Target, TPR repeat-containing protein 07 from Orientia (possibly a single domain of it): MQDKARLAEKHFYVGVSFLKLNKYQEAIENFDLAIKYKPNYSEAYVNKGFCLDSLGQQQAAIENFDLAIKYNPNYANAYDNKGFCLGKLGQL

Starting design, a 90-residue minibinder: ESYPDLVSNAIQLKIQTKNLLKEIEKNIKKGNEKAIAYLKDFRRRLERSIRRMDEYEKKNPEETGELYKLKIFHDRLMRRIERLEKRLKQ

The two are predicted to dock like this:
């Protein structure tokens, strides 16, 4: 339990480090590892969704924002990111 | 709120704002109410992000440059928003 939570957080940190470098695919790989160790890790889903959106994969991004909302319905950033991504799909 | 989540949210907002401003700046149309609404929303989101980083620094007074740099960037984006709003309202 504690070891899985620590591994999930470690990979989340590494994913954020790649995000800082605009290395979105490498960030996604680490957010996926974080999700592997903590399947309800809403922050990892939001960050993965952001990276997917940045790579132009808006529909896959929406799916990840929805998973983040499923596991934390009060996560404001997930709603904000989903709304912005949907606005782009509908063309502003 | 954990430090990596705070940082990642601030970075996401920075990137989203830069992209939004680029899109609006490509074709400035006076009275574009959709663009103005987005600018107001993102100014509010930037202000909130700065406040959350300020609150974190109060609880964790260790000297780090990371949040300070993010706040400087947020301030720059808020200034660009202000200038762009003026151009859209002229």
């Amino acid at each position: 339990m504690q070891d899985k939570a620590r591994l999930a957080e470690k990979h989340f940190y590494v994913g954020v480090s790649f995000l800082k470098l605009n290395k979105y695919q490498e960030a996604i790989e680490n957010f996926d590892l974080a999700i592997k160790y903590k399947p309800n890790y809403s922050e990892a889903y939001v960050n993965k969704g952001f990276c997917l959106d940045s790579l132009g994969q808006q529909q896959a991004a929406i799916e990840n924002f929805d998973l983040a909302i499923k596991y934390n319905p009060n996560y404001a950033n997930a709603y904000d990111n989903k709304g912005f991504c949907l606005g782009k799909l509908g063309q502003l | 709120e954990s430090y990596p989540d705070l940082v990642s949210n601030a970075i996401q907002l920075k990137i989203q704002t830069k992209n939004l401003l680029k899109e609006i700046e490509k074709n400035i149309k006076k009275g574009n109410e959709k663009a103005i609404a987005y600018l107001k929303d993102f100014r509010r989101r930037l202000e909130r992000s700065i406040r959350r980083m300020d609150e974190y620094e109060k609880k964790n007074p260790e000297e780090t440059g990371e949040l300070y740099k993010l706040k400087i960037f947020h301030d720059r984006l808020m200034r660009r928003i202000e200038r762009l709003e003026k151009r859209l309202k002229q």

The site on the target is mostly helical. It combines hydrophobic and aromatic side chains (F12, Y13, V16, L19, F50, Y75, F84, L92), polar amides (N47, N77, N81) and charges (K20, E43, D80). The binder lays helix 1 along it, with further contacts from helices 2 and 3. All structures here are modelled, and each verdict on binding is a prediction drawn from them, not a measurement. Swaps are always in the binder, and each design is compared with the working design, the best so far.

## Design 1

Q: What happens when the starting design takes N9V/Q12N/I15L/E66D?

A: It is expected to be a weaker binder. In helix 1, Q12 hydrogen-bonds to the target's N47, N77 and N81, whereas the shorter N12 keeps only the bond to N47. V9 cannot make the old asparagine's bond to target N77. L15 still touches target F50, and D66 still pairs with target K20. The thinner polar network is a plausible cause, though no swap is isolated.

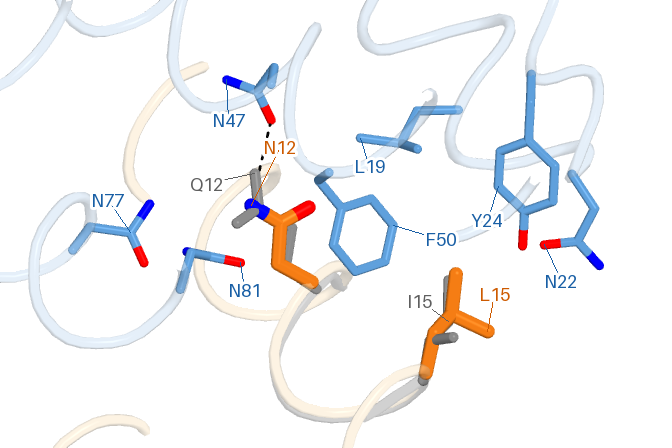
Q12N and I15L near target N47, F50, N77 and N81, with old side chains gray, new ones orange and target residues blue. Here and below, any dashes link polar atoms that lie close in one sampled model; the description keeps to bonds found in a majority of the models.

## Design 2

Q: How does Y38R, in helix 2, fare?

A: The modelled interface deteriorates. Y38 rests against the target's L92, while arginine only grazes the target's F84 and Q91. A new hydrogen bond from binder E23 to Q91 does not compensate. A charged, flexible side chain probably covers this hydrophobic spot less well than a ring.

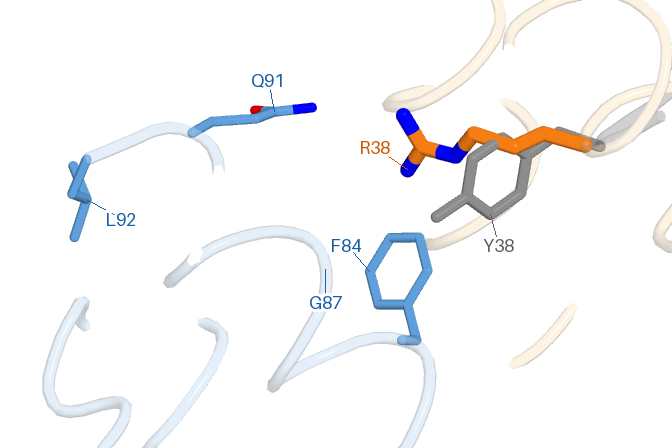
Y38R beside target F84, G87, Q91 and L92.

## Design 3

Q: What comes of S8A/Q12Y, both in helix 1?

A: This is expected to be a much weaker binder, and the model cannot place it reliably. S8 normally sits against the target's V16 and hydrogen-bonds to its N47. Alanine lacks the hydroxyl for that bond, and tyrosine may be too bulky for the space Q12 fills beside target F50. Either could be responsible.

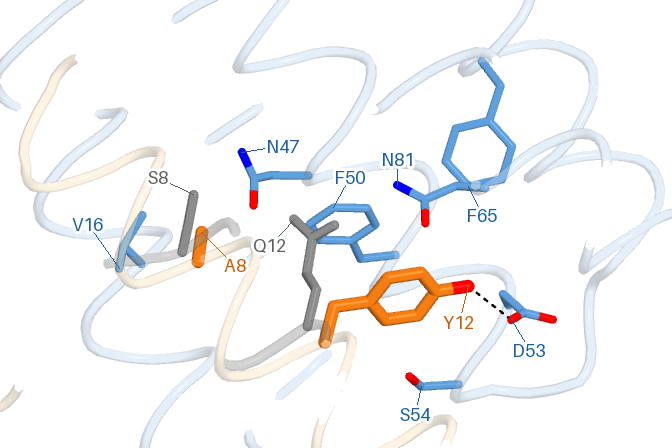
S8A and Q12Y with target V16, N47, F50 and N81.

## Design 4

Q: What does R45H do in helix 2?

A: The modelled interface deteriorates. R45 lies against the target's D80. Histidine keeps that contact, adds a hydrogen bond to it and touches target F84, so the contacts alone do not explain the result. Arginine's positive charge may simply suit the acidic D80 better than a mostly neutral histidine.

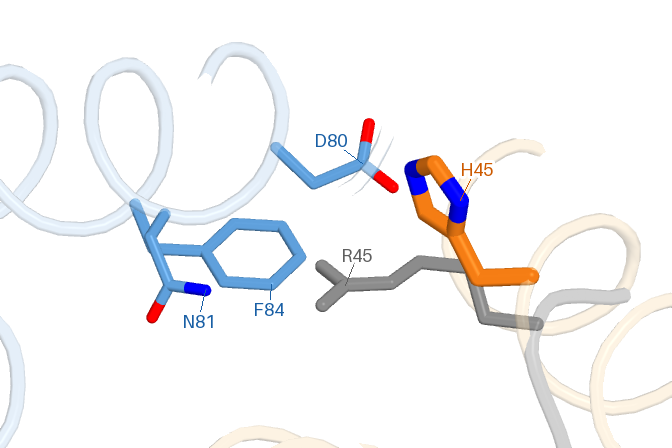
R45H near target D80, N81 and F84.

## Design 5

Q: How does the binder respond to S8G/Y38M?

A: A weaker binder is expected. M38 preserves the tyrosine's contact with target L92, but G8 hardly reaches the target's V16 and N47. Nearby, the binder's Q12 loses its bond to N47, and the bond to target Y75 passes from binder D5 to N9. The disturbance clusters around position 8, which suggests the glycine without proving it.

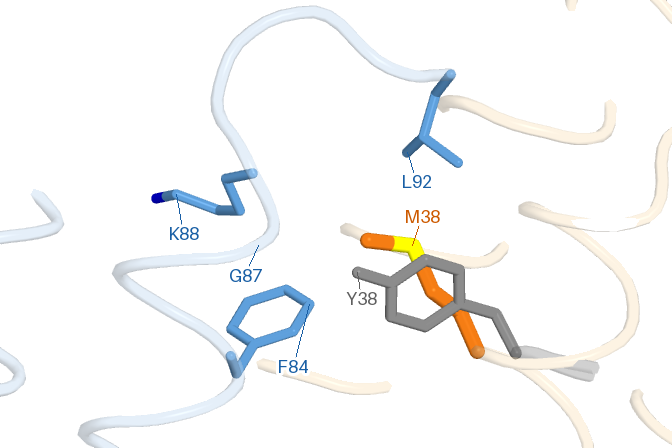
Y38M among target F84, G87, K88 and L92.

## Design 6

Q: What follows from I15L/R45G, in helices 1 and 2?

A: The modelled interface deteriorates sharply, with no dependable binding position. I15 had packed against the target's F50, and R45 against its D80. Leucine is a modest change of shape, whereas glycine removes a whole side chain and tends to loosen helices. R45G is thus the likelier cause, although I15L also appears in the weaker design 1.

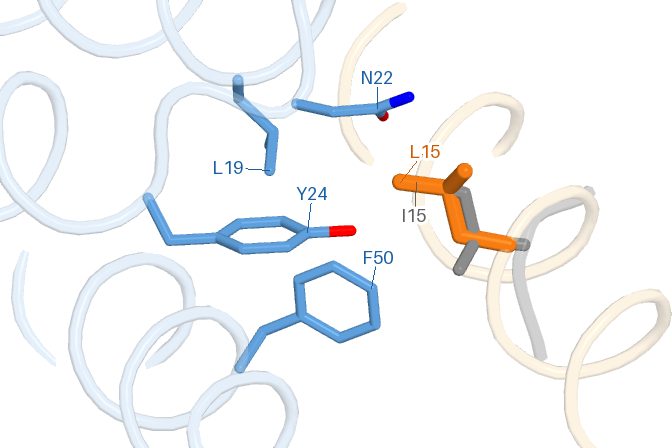
I15L near target L19, N22, Y24 and F50.

## Design 7

Q: Where does I15N/Q16E/F42L/R45E leave the design?

A: It is expected to be a far weaker binder, and no trustworthy complex emerges. In the working design, I15, Q16 and F42 cover the target's F50 and F84, and Q16 hydrogen-bonds to its N81. The swaps make this cover more polar and put a negative charge where R45 faced target D80. Both could plausibly hurt, but their shares cannot be separated.

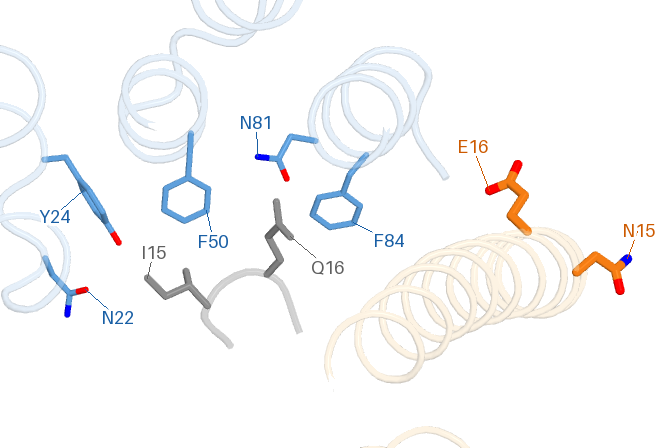
Q16E and I15N laid onto the earlier design's pose, near target Y24, F50, N81 and F84.

## Design 8

Q: What is the effect of E1Q, at the binder's N-terminus?

A: The modelled interface improves. Neither glutamate nor glutamine makes a lasting contact with the target here, so contacts offer no explanation. Removing a negative charge might help at a distance, but that is conjecture. E1Q joins the working design.

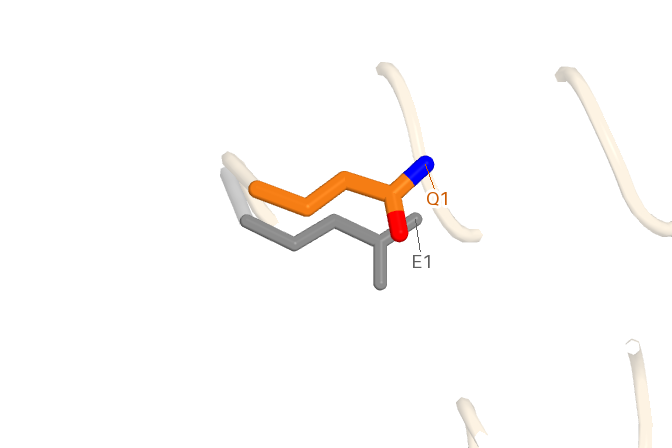
E1Q, with no target residue close enough to be drawn.

## Design 9

Q: How does I11Q/E66T, in helices 1 and 3, turn out?

A: A much weaker binder is expected. Q11 touches the target's L19 and K20 just as isoleucine did, but with a more polar side chain. T66, short and neutral, gives up the salt bridge to K20. Both swaps change the surroundings of the same lysine, so the lost charge pair and the poorer hydrophobic cover may both contribute.

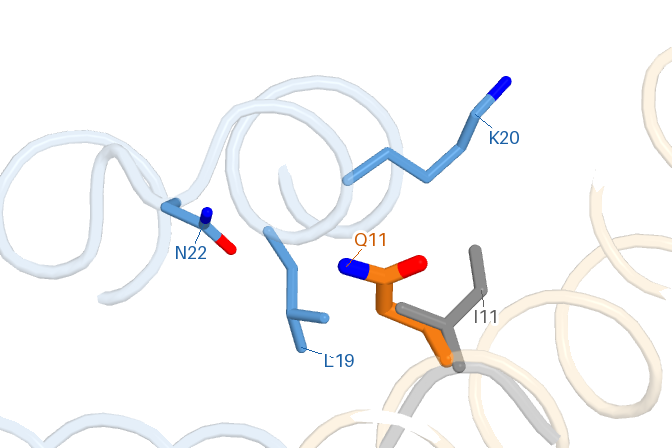
I11Q beside target L19, K20 and N22.

## Design 10

Q: What does S8G do on its own?

A: The modelled interface deteriorates. Serine's packing on target V16 and its bond to target N47 disappear. As in design 5, binder Q12 also loses its bond to N47, and binder D5 its bond to target Y75. Glycine alone is therefore enough to cause these changes, which suggests that the small serine helps seat its neighbours.

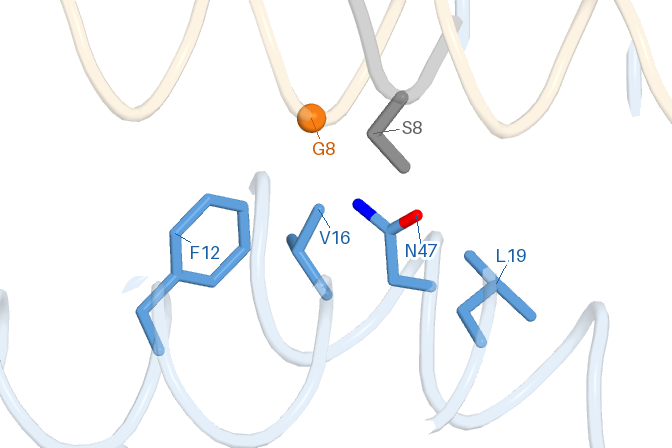
S8G near target F12, V16, L19 and N47.

## Design 11

Q: What about D5E, early in helix 1?

A: It is expected to be a weaker binder. D5 sits close to the like-charged E43 of the target, but also hydrogen-bonds to its Y75 and touches its F12. The longer glutamate stays near E43 and loses both useful contacts. It apparently keeps the repulsion without the compensation.

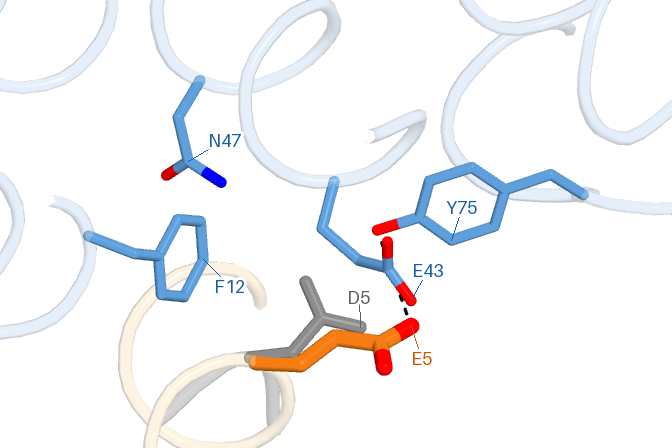
D5E with target F12, E43, N47 and Y75.

## Design 12

Q: How does the pair V7F/E66D compare?

A: The modelled interface deteriorates. V7, in helix 1, only brushes the target's K20, whereas F7 packs against both K20 and target V16. D66 retains the salt bridge to K20. The contacts give no clear reason for the decline, though the ring may crowd this edge or the shorter acid may pair less comfortably.

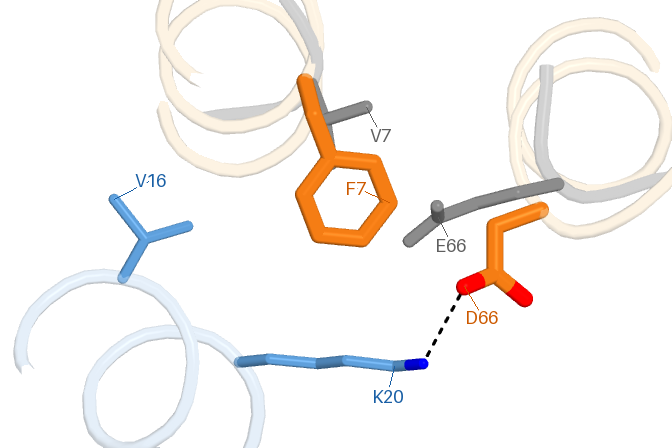
V7F and E66D around target V16 and K20.

## Design 13

Q: What results from Q12I/F42Q, in helices 1 and 2?

A: This is expected to be a stronger binder. I12 gives up glutamine's hydrogen bonds and packs against the target's L19, N47 and F50, while Q42 stays on target F84 as phenylalanine did. Binder L20 also reaches F84, and binder K34 bonds to the backbone of target Q91.

Position 12 evidently can do without its polar network, perhaps because isoleucine supplies hydrophobic packing in exchange, as the asparagine of design 1 could not. Neither swap can be credited alone, and both enter the working design.

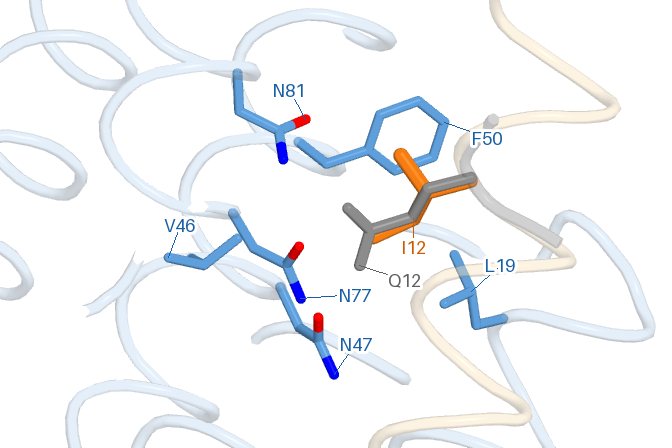
Q12I among target L19, N47, F50, N77 and N81.

## Design 14

Q: What does D5W/S8T/I11Q/K34D bring?

A: The modelled interface deteriorates greatly. W5 removes the like-charge pairing with target E43 and still bonds to target Y75. However, T8 loses serine's bond to target N47, Q11 again puts a polar group against target K20, and D34 in helix 2 drops the bond to the backbone of target Q91. These losses could mask any benefit from tryptophan.

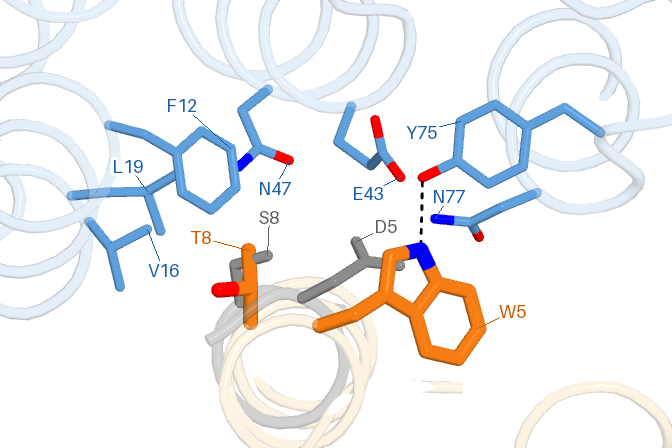
D5W and S8T near target F12, V16, E43, N47 and Y75.

## Design 15

Q: How does helix 1 take I15P/E23L?

A: The result is expected to be a weaker binder. P15 still touches the target's F50, and position 23 remains barely in reach of its L92. In helix 2, K34 and Y38 lose their bonds to the target's backbone, and R45 loses a salt bridge to target D80. Proline tends to distort helices and may be shifting the fit, but it is not tested alone.

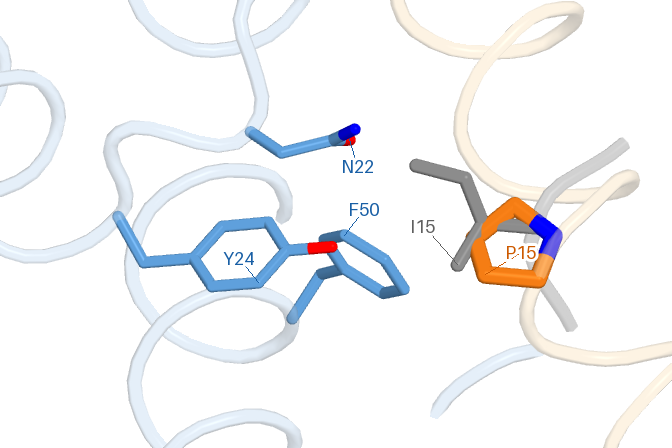
I15P beside target N22, Y24 and F50.

## Design 16

Q: What is the outcome of S8F/N9W/I12D/K34E?

A: A far weaker binder is expected, with no convincing placement on the target. Large rings replace S8 and N9, which bonded to the target's N47 and N77. D12 brings a charge to where isoleucine met target L19 and F50, and E34 cannot donate lysine's bond to the backbone of target Q91. Crowding and a buried charge are both plausible causes.

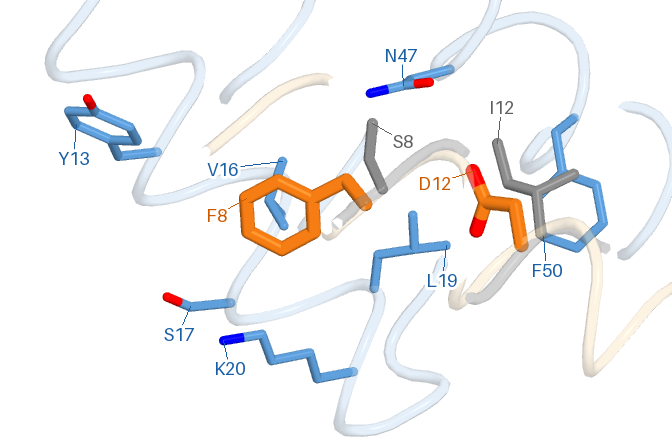
S8F and I12D laid onto the earlier design's pose, near target V16, L19, N47 and F50.

## Design 17

Q: What happens with P4A/V7I/Y38M/F73E, spread over all three helices?

A: The modelled interface improves. A4 keeps proline's contacts with the target's F12 and Y13, I7 remains peripheral, and position 73 makes no steady contact before or after. M38 loses tyrosine's bond to the backbone of target G87 but still packs against the target's F84, G87 and L92. Binder K34 now bonds to G87, and binder L20 reaches L92, although R45 loses its salt bridge to target D80.

Methionine seems to suit this hydrophobic patch, unlike the arginine of design 2, but the gain belongs to the set. All four swaps pass into the working design.

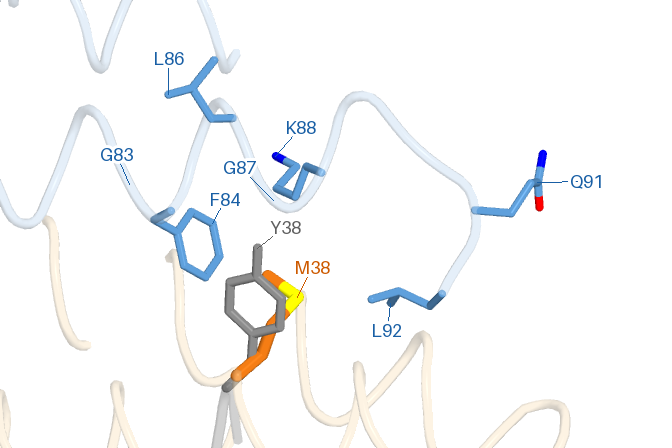
Y38M surrounded by target F84, G87, K88, Q91 and L92.

## Design 18

Q: What does Q1N/A4G do at the start of the chain?

A: The modelled interface is essentially unchanged. N1 loses a faint contact with target N77. G4 trades alanine's packing on the target's F12 and Y13 for a backbone hydrogen bond to Y13, and binder L20 leaves target L92. Gains and losses may roughly cancel, and neither swap is kept.

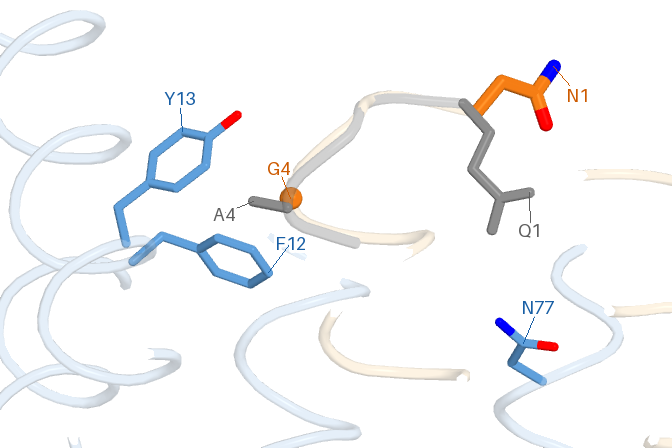
A4G and Q1N near target F12, Y13 and N77.

## What the target wants

The best overall is design 17, which carries E1Q/P4A/V7I/Q12I/Y38M/F42Q/F73E. Its interface is confidently modelled, and it is expected to be a much stronger binder than the starting design.

Final sequence: QSYADLISNAIILKIQTKNLLKEIEKNIKKGNEKAIAMLKDQRRRLERSIRRMDEYEKKNPEETGELYKLKIEHDRLMRRIERLEKRLKQ

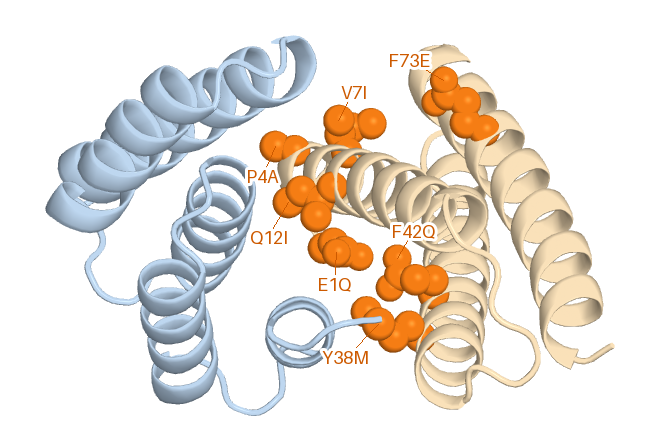
The whole final complex, with the target pale blue, the binder pale orange and side chains that differ from the start as orange spheres.

The predictions favor a helix 1 that mixes short polar side chains with compact hydrophobic ones. D5, S8, N9 and Q16 hydrogen-bond to the target's Y75, N47, N77 and N81, respectively, while I11, I12 and I15 cover its L19, K20 and F50. Farther along, the binder's L20, M38 and Q42 pack over the target's F84 and L92 patch, and K34 bonds to the backbone beside it. Complementary charges complete the site, with binder E66 facing target K20, and binder R44, R45 and R48 gathered around target D80.

The clearest things to avoid, each predicted to weaken binding on its own, are glycine at binder position 8, glutamate at 5, arginine at 38 and histidine at 45. With less certainty, because these changes come in combinations, the predictions also disfavor large rings at 8 or 12, an acid at 12, glutamine at 11, replacing I15, and losing the charges at 34, 45 or 66.